Engineer: The target is a nucleoid-associated protein of the YbaB/EbfC family, from the Patescibacteria group.

Its sequence is: MFDKLKQLNELRKMKKAIEAETITGESGDVKITISGDFKVQNVVIESEILEKSKLQREIEYAFNDAVKKVQMVLASKFQGMM

The starting design, an 89-residue minibinder, is: SLTEEERRISRRLEDQIHALSGVVIAFALKHADTPLTKKEKKEFRKTLRKLKKKVKQLEAVDDTDEAVQLAKVARVFIKFGRPVLRIIS

This is the structural model for those sequences.
Amino acid sequence: MFDKLKQLNELRKMKKAIEAETITGESGDVKITISGDFKVQNVVIESEILEKSKLQREIEYAFNDAVKKVQMVLASKFQGMM
Amino acid sequence: SLTEEERRISRRLEDQIHALSGVVIAFALKHADTPLTKKEKKEFRKTLRKLKKKVKQLEAVDDTDEAVQLAKVARVFIKFGRPVLRIIS
């Protein structure tokens, strides 16, 4: 389906595009923004009173949500090239 | 709708598919920067086979819109992963 050289060049362009974007995952009062290379850019906690265990769970879920969203964005960009 | 057992199996498969998709993406992004070693290419090929197997298993147990979309997303990664290796097996 794809020429190997053409696909590598498109992957490089896609990598640059996704690294320039930021994606925010959310859970409860926690928002975690990551770049397309999965580096955390920002963490926002909108509640001043949180149980430790609840906060730990919300952080975990927010990050996993951000990662899943990045995967969807990347797949959509690849699907759009085909 | 799914039985409780089918939902448990589906949820486990979805988690595995997200994890394997992340590994495929990591290999692809690394290859964009530097050539993969022979060991890395072998592991990448193995990961693509595992991902395809898990996608087939999900498709067999879960026909909800969410599962269908995840399977489509994962198949995009499988399709792009083969040319990254320069090997189609």
């Amino acid at each position: 389906m794809f020429d190997k050289l053409k696909q590598l060049n498109e992957l490089r362009k896609m990598k640059k595009a996704i690294e320039a974007e930021t994606i925010t995952g959310e859970s409860g009062d926690v928002k975690i923004t990551i770049s397309g290379d999965f580096k955390v850019q920002n963490v926002v906690i909108e509640s001043e009173i949180l149980e430790k265990s609840k906060l730990q769970r919300e952080i975990e879920y927010a990050f996993n949500d951000a990662v899943k969203k990045v995967q969807m964005v990347l797949a959509s960009k690849f699907q759009g090239m085909m | 709708s799914l039985t409780e057992e089918e939902r448990r199996i589906s949820r486990r498969l979805e988690d595995q598919i997200h994890a394997l998709s992340g590994v495929v993406i990591a290999f692809a992004l690394k290859h964009a920067d530097t050539p993969l070693t022979k060991k890395e290419k072998k592991e990448f090929r193995k990961t693509l086979r595992k991902l395809k197997k898990k996608v087939k298993q999900l498709e067999a147990v879960d026909d909800t819109d969410e599962a269908v979309q995840l399977a489509k997303v994962a198949r995009v990664f499988i399709k792009f992963g083969r040319p990254v290796l320069r090997i189609i097996s």

What is the site like?

Analyst: It is mostly helical, mixing hydrophobic side chains with lysines and glutamines, and it faces the binder's helices 1 and 3. All the structures and binding effects here come from computation, not experiment.

Engineer: The first trial mutates the binder from I to V at position 25, in helix 1. What happens?

Analyst: I25 rests against the target's F38 and L74. The modelled interface deteriorates, so the start remains the working design. Valine reaches only L74, suggesting that the shorter side chain leaves the target's F38 poorly covered.

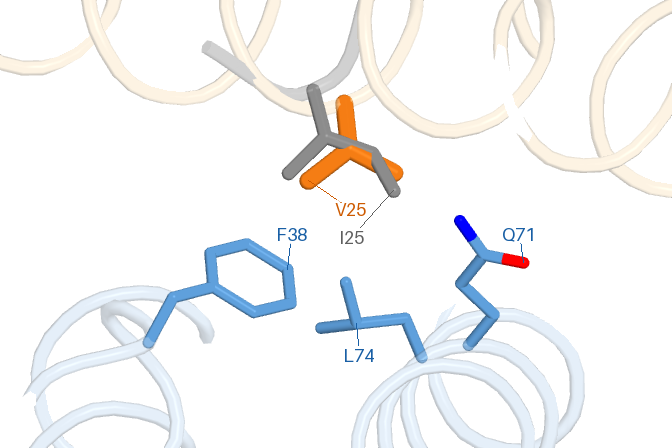
I to V at position 25, with the old side chain gray, the new one orange, and target residues F38, Q71 and L74 blue. Only one of the repeated predictions is pictured each time, with dashes for its possible hydrogen bonds; the text follows the consensus of the predictions, so the two can differ.

Engineer: What about A to E at position 28 with F to M at position 77, in helix 3?

Analyst: A28 grazes the target's L11, while F77 sits among its Q71, L74, A75 and F78. The modelled interface deteriorates sharply, and the pair is dropped. The binder cannot be placed reliably, so no new contacts can be read. Losing the ring or putting a charge beside leucine could be responsible.

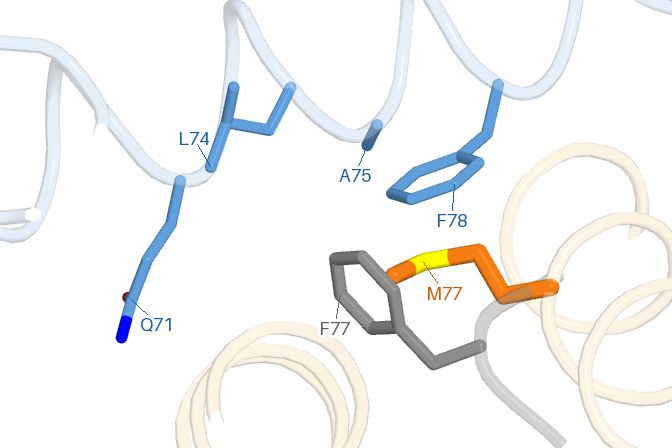
F to M at position 77, with target residues Q71, L74, A75 and F78.

Engineer: And D to L at position 33 with F to Y at position 80?

Analyst: D33 forms a salt bridge with the target's K15, and F80 touches its F78, M81 and M82. This pair makes the modelled interface deteriorate. Leucine still meets K15 but cannot pair with its charge, tyrosine trades M82 for the target's L11, and backbone hydrogen bonds to its R12 and K4 disappear. Either mutation might be the cause.

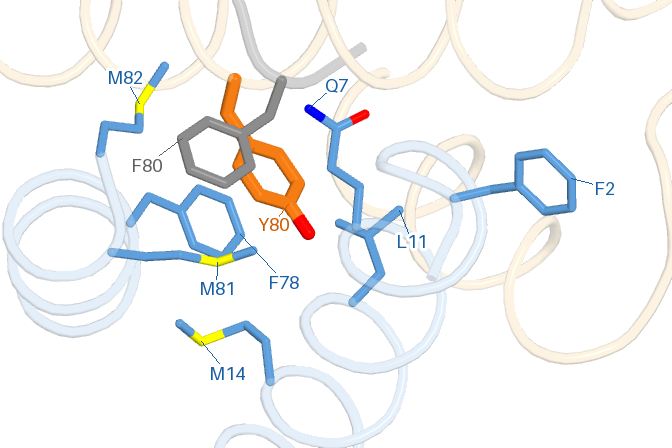
F to Y at position 80, with target residues including L11, F78, M81 and M82.

Engineer: Next is P to F at position 83, in helix 3.

Analyst: Proline touches only the target's Q7. The modelled interface improves greatly, and this becomes the working design. Phenylalanine reaches the target's Q7, E10 and M14, while the binder's I25 gains the target's I18 and F78, though some neighboring contacts lapse. A larger hydrophobic side chain probably fills empty space, and removing proline may also steady the helix.

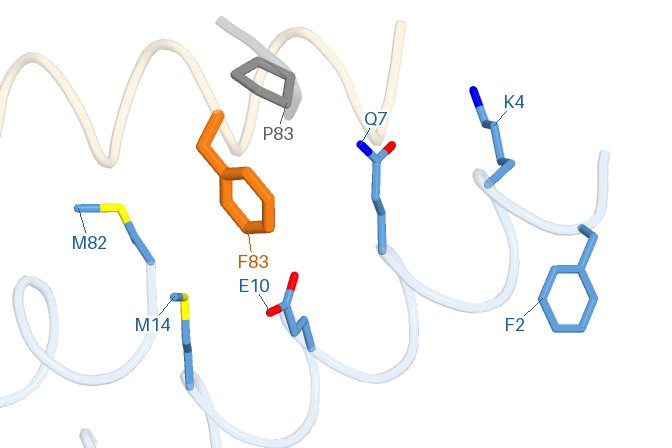
P to F at position 83, with target residues including Q7, E10 and M14.

Engineer: How about S to M at position 21 with H to A at position 31, both in helix 1?

Analyst: S21 just brushes the target's Q71, and H31 has no lasting contact. The modelled interface improves, so both mutations are carried forward. Methionine lies against Q71, alanine skims the target's L11, and the binder's F83 gains the target's M82. Methionine's reach is a plausible reason, but neither mutation is tried alone.

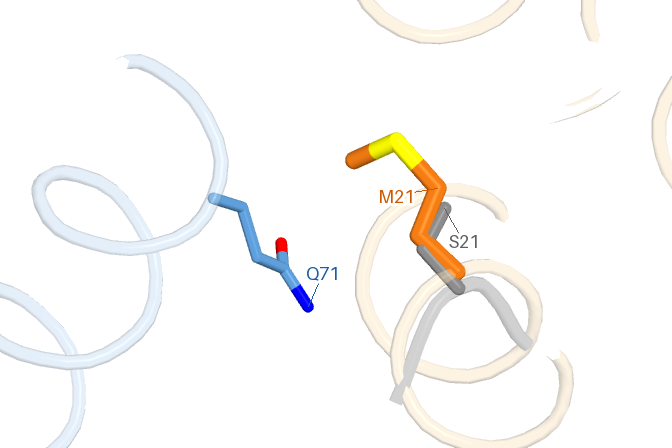
S to M at position 21, with target residue Q71.

Engineer: Then K to Y at position 79 with I to L at position 87?

Analyst: K79 touches the target's M82, and I87 its Q7 and L11. The modelled interface holds level, and the working design stays. Tyrosine keeps M82, leucine shifts to the target's E10, and the binder's I88 takes over L11, so contacts seem mostly redistributed.

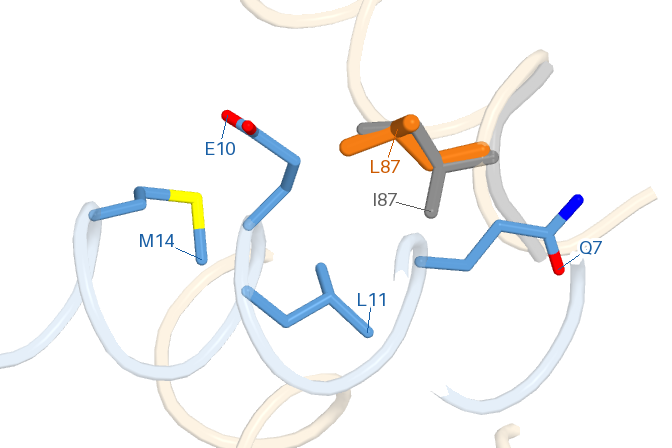
I to L at position 87, with target residues Q7, E10, L11 and M14.

Engineer: What comes of G to I at position 22 with I to V at position 25?

Analyst: G22 hardly reaches the target's F38 and Q71, while I25 meets its F38, L74 and F78. Here the modelled interface improves, and both mutations join the working design. I22 covers the target's F38 and V67, and V25 keeps F38. Elsewhere, the binder's A32 gains a backbone hydrogen bond to the target's R12, while the binder's V73 loses contacts. Valine was unfavorable alone in the starting design, so the new isoleucine may compensate by covering the same patch from a helical turn away.

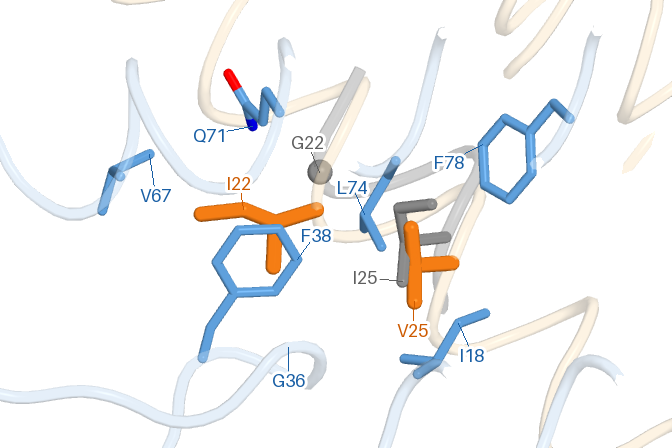
G to I at position 22 and I to V at position 25, with target residues including F38, V67 and L74.

Engineer: And E to K at position 14 with A to V at position 28?

Analyst: E14 has no stable partner on the target, and A28 grazes the target's L11. The modelled interface is essentially unchanged. Neither replacement engages further, which suggests peripheral positions, although the binder's A32 lets go of the target's R12.

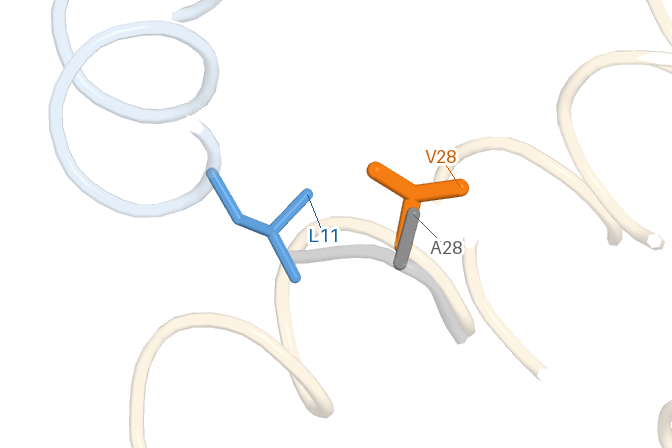
A to V at position 28, with target residue L11.

Engineer: In helix 3, what about E to L at position 66 with R to P at position 86?

Analyst: E66 only skims the target's K68, and R86 its K4. Little changes in the modelled interface. Leucine finds no lasting contact and proline stays marginal. The binder's S89 loses its hydrogen bonds to K4, perhaps offset by added packing from the binder's V73 and F80.

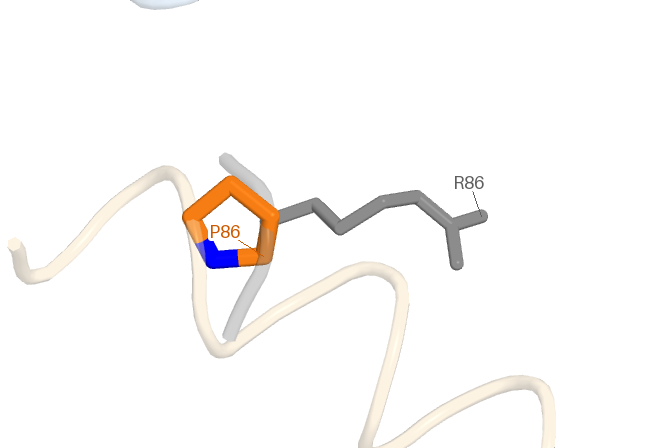
R to P at position 86, with no target residue near enough to draw.

Engineer: Next come H to N at position 18 and I to T at position 22.

Analyst: H18 leans on the target's K68 and hydrogen bonds to its Q71, while I22 covers its F38 and V67. The modelled interface comes out about the same. Asparagine keeps a hydrogen bond to Q71 and threonine keeps F38, so these may be the contacts that matter more.

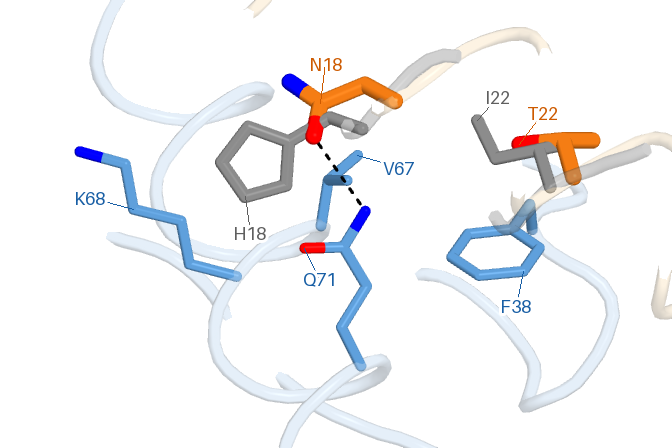
H to N at position 18 and I to T at position 22, with target residues F38, V67, K68 and Q71.

Engineer: What of F to Y at position 83 with R to E at position 86?

Analyst: F83 now lies against the target's M81 and M82, and R86 brushes its K4. The modelled interface holds steady. Tyrosine keeps both methionines, presumably because the ring is preserved, and E86 makes a backbone hydrogen bond to K4 without evident benefit.

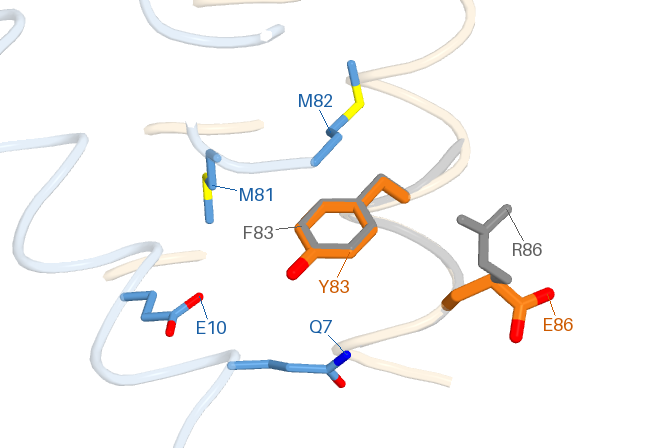
F to Y at position 83 and R to E at position 86, with target residues Q7, E10, M81 and M82.

Engineer: And A to D at position 32 with F to W at position 77?

Analyst: A32 nestles against the target's L11, R12 and K15, and F77 against its Q71, L74, A75 and F78. With these mutations the modelled interface deteriorates. Aspartate forms a salt bridge with K15 but gives up L11 and R12. Tryptophan hydrogen bonds to the backbone of Q71 but loses A75, and the binder's F83 leaves both methionines. Either replacement may be too bulky for its place.

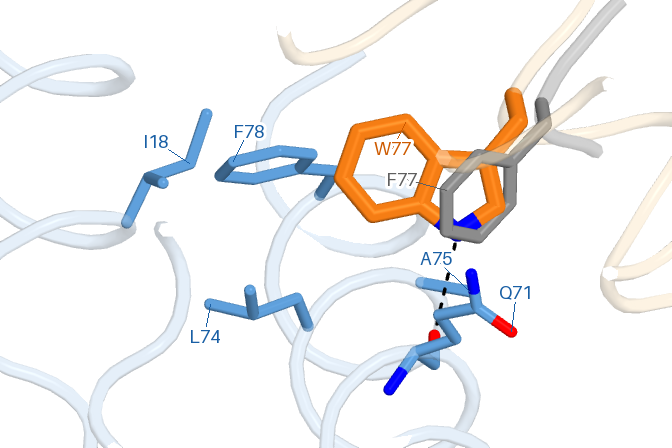
F to W at position 77, with target residues I18, Q71, L74, A75 and F78.

Engineer: How do V to T at position 25 and F to H at position 77 fare?

Analyst: V25 touches the target's F38, and F77 has the partners just described. The modelled interface neither improves nor deteriorates appreciably. Histidine loses the target's L74, while threonine picks it up and keeps F38. Both roughly preserve shape, which may matter more here than polarity.

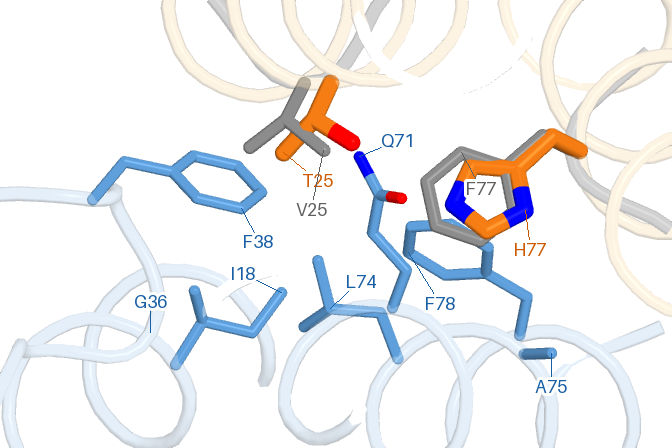
V to T at position 25 and F to H at position 77, with target residues including F38, L74 and F78.

Engineer: What about H to W at position 18?

Analyst: H18 touches the target's K68 and makes backbone and side-chain hydrogen bonds with its Q71. The modelled interface deteriorates. Tryptophan lies against both residues but keeps only the backbone bond. Extra bulk apparently cannot replace the side-chain bond, which asparagine retained.

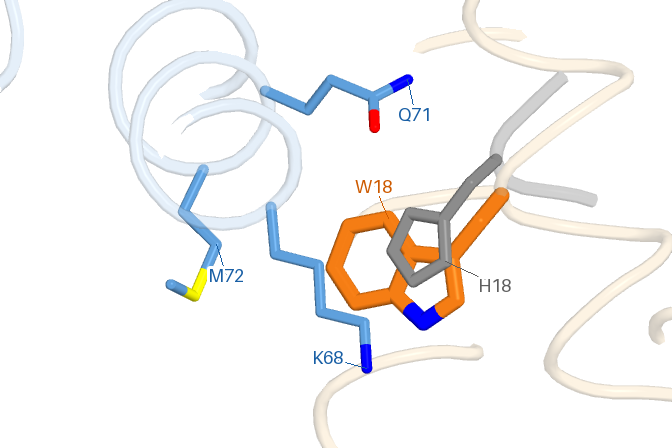
H to W at position 18, with target residues K68, Q71 and M72.

Engineer: And H to R at position 18 with V to A at position 76?

Analyst: H18 has those same partners, and V76 meets the target's A75 and Q79. This leaves the modelled interface much as it was. Arginine preserves the hydrogen bonds to the target's Q71 and alanine keeps valine's partners, which probably explains the tolerance. A salt bridge also appears between the binder's E14 and the target's K68.

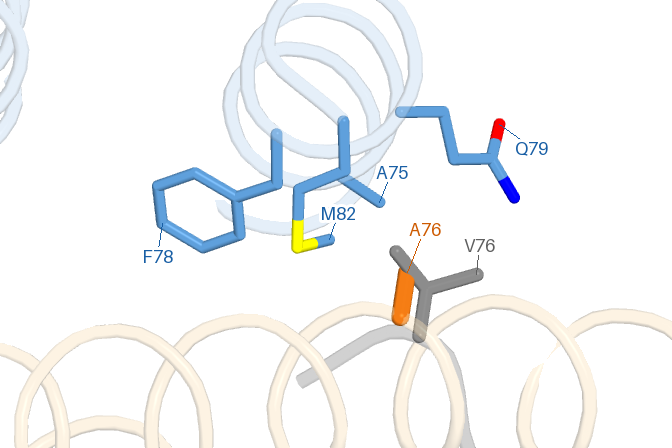
V to A at position 76, with target residues A75, F78, Q79 and M82.

Engineer: Suppose H to R at position 18 comes with F to L at position 83?

Analyst: H18 again starts at the target's K68 and Q71, and F83 at its M81 and M82. The modelled interface is comparable. Arginine keeps the Q71 bonds but brings positive charge near K68, possibly balanced by the salt bridge from the binder's E14. Leucine holds only M81, suggesting that a ring is not essential at position 83.

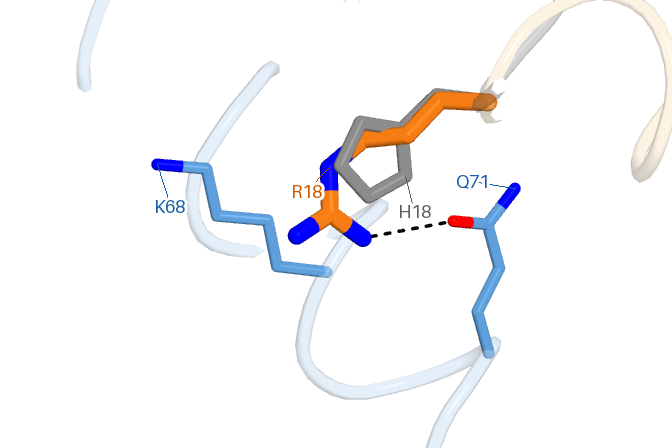
H to R at position 18, with target residues K68 and Q71.

Engineer: What does F to H at position 77 do alone?

Analyst: F77 sits among the target's Q71, L74, A75 and F78. There is no real shift in the modelled interface. Histidine keeps all but L74, which the binder's V25 now reaches. A smaller flat ring appears sufficient.

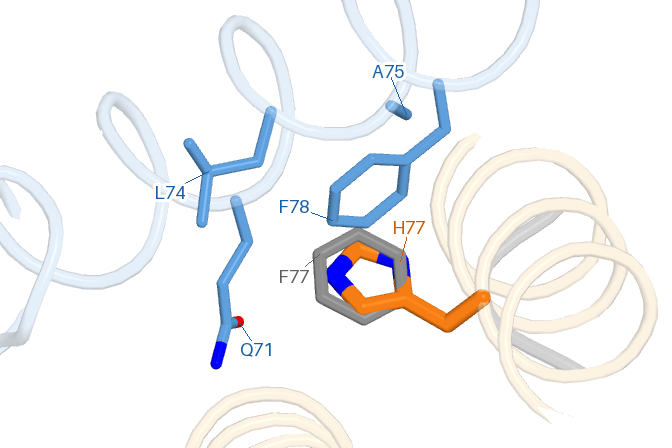
F to H at position 77, with target residues Q71, L74, A75 and F78.

Engineer: And V to E at position 76?

Analyst: V76 rests on the target's A75 and Q79. The modelled interface stays about level. Glutamate keeps both contacts, perhaps using its carbon stem while the charge points toward solvent.

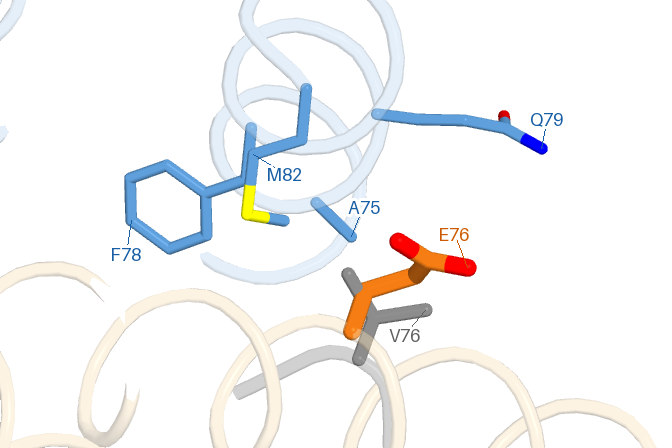
V to E at position 76, with target residues A75, F78, Q79 and M82.

Engineer: What about S to Y at position 89, in the binder's terminal loop?

Analyst: S89 makes backbone and side-chain hydrogen bonds with the target's K4. The modelled interface scarcely moves. Tyrosine retains only the backbone bond, so the other probably contributes little.

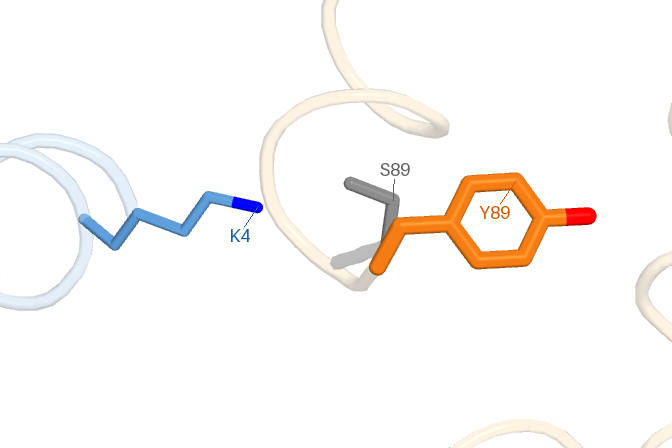
S to Y at position 89, with target residue K4.

Engineer: Which design is best overall?

Analyst: The working design with S to M at position 21, G to I at position 22, I to V at position 25, H to A at position 31 and P to F at position 83. Its modelled interface is greatly improved over the start and is predicted with confidence.

Its sequence is: SLTEEERRISRRLEDQIHALMIVVVAFALKAADTPLTKKEKKEFRKTLRKLKKKVKQLEAVDDTDEAVQLAKVARVFIKFGRFVLRIIS

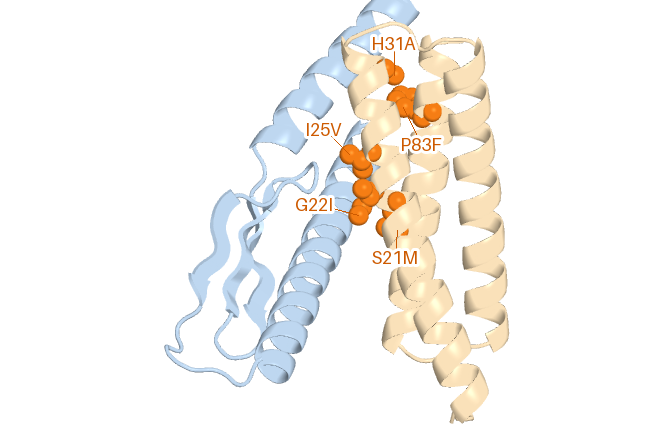
The whole final complex, with the target pale blue, the binder pale orange, and side chains that differ from the start as orange spheres.

Engineer: So what does this target want from a binder?

Analyst: The predictions favor hydrophobic coverage from both helices, with polar contacts alongside. In helix 3, position 83 does best with a sizeable side chain against the target's M81 and M82. Phenylalanine in place of proline gives the largest predicted gain, and variants with tyrosine or leucine are comparable. Position 77 suits a modest ring, phenylalanine or histidine, and shares the target's F78 with the binder's F80.

In helix 1, the favored design covers the target's F38 with branched side chains at positions 22 and 25, and meets its Q71 with methionine at 21 and a hydrogen-bonding side chain at 18. It keeps a small alanine at 32 and an aspartate at 33 paired with the target's K15. Binder positions 76, 86 and 89 tolerate the replacements tried.

The predictions argue against tryptophan at 18 and against shortening position 25 while 22 is still glycine. They also disfavor glutamate at 28 with methionine at 77, leucine at 33 with tyrosine at 80, and aspartate at 32 with tryptophan at 77, although the blame within each pair is unresolved.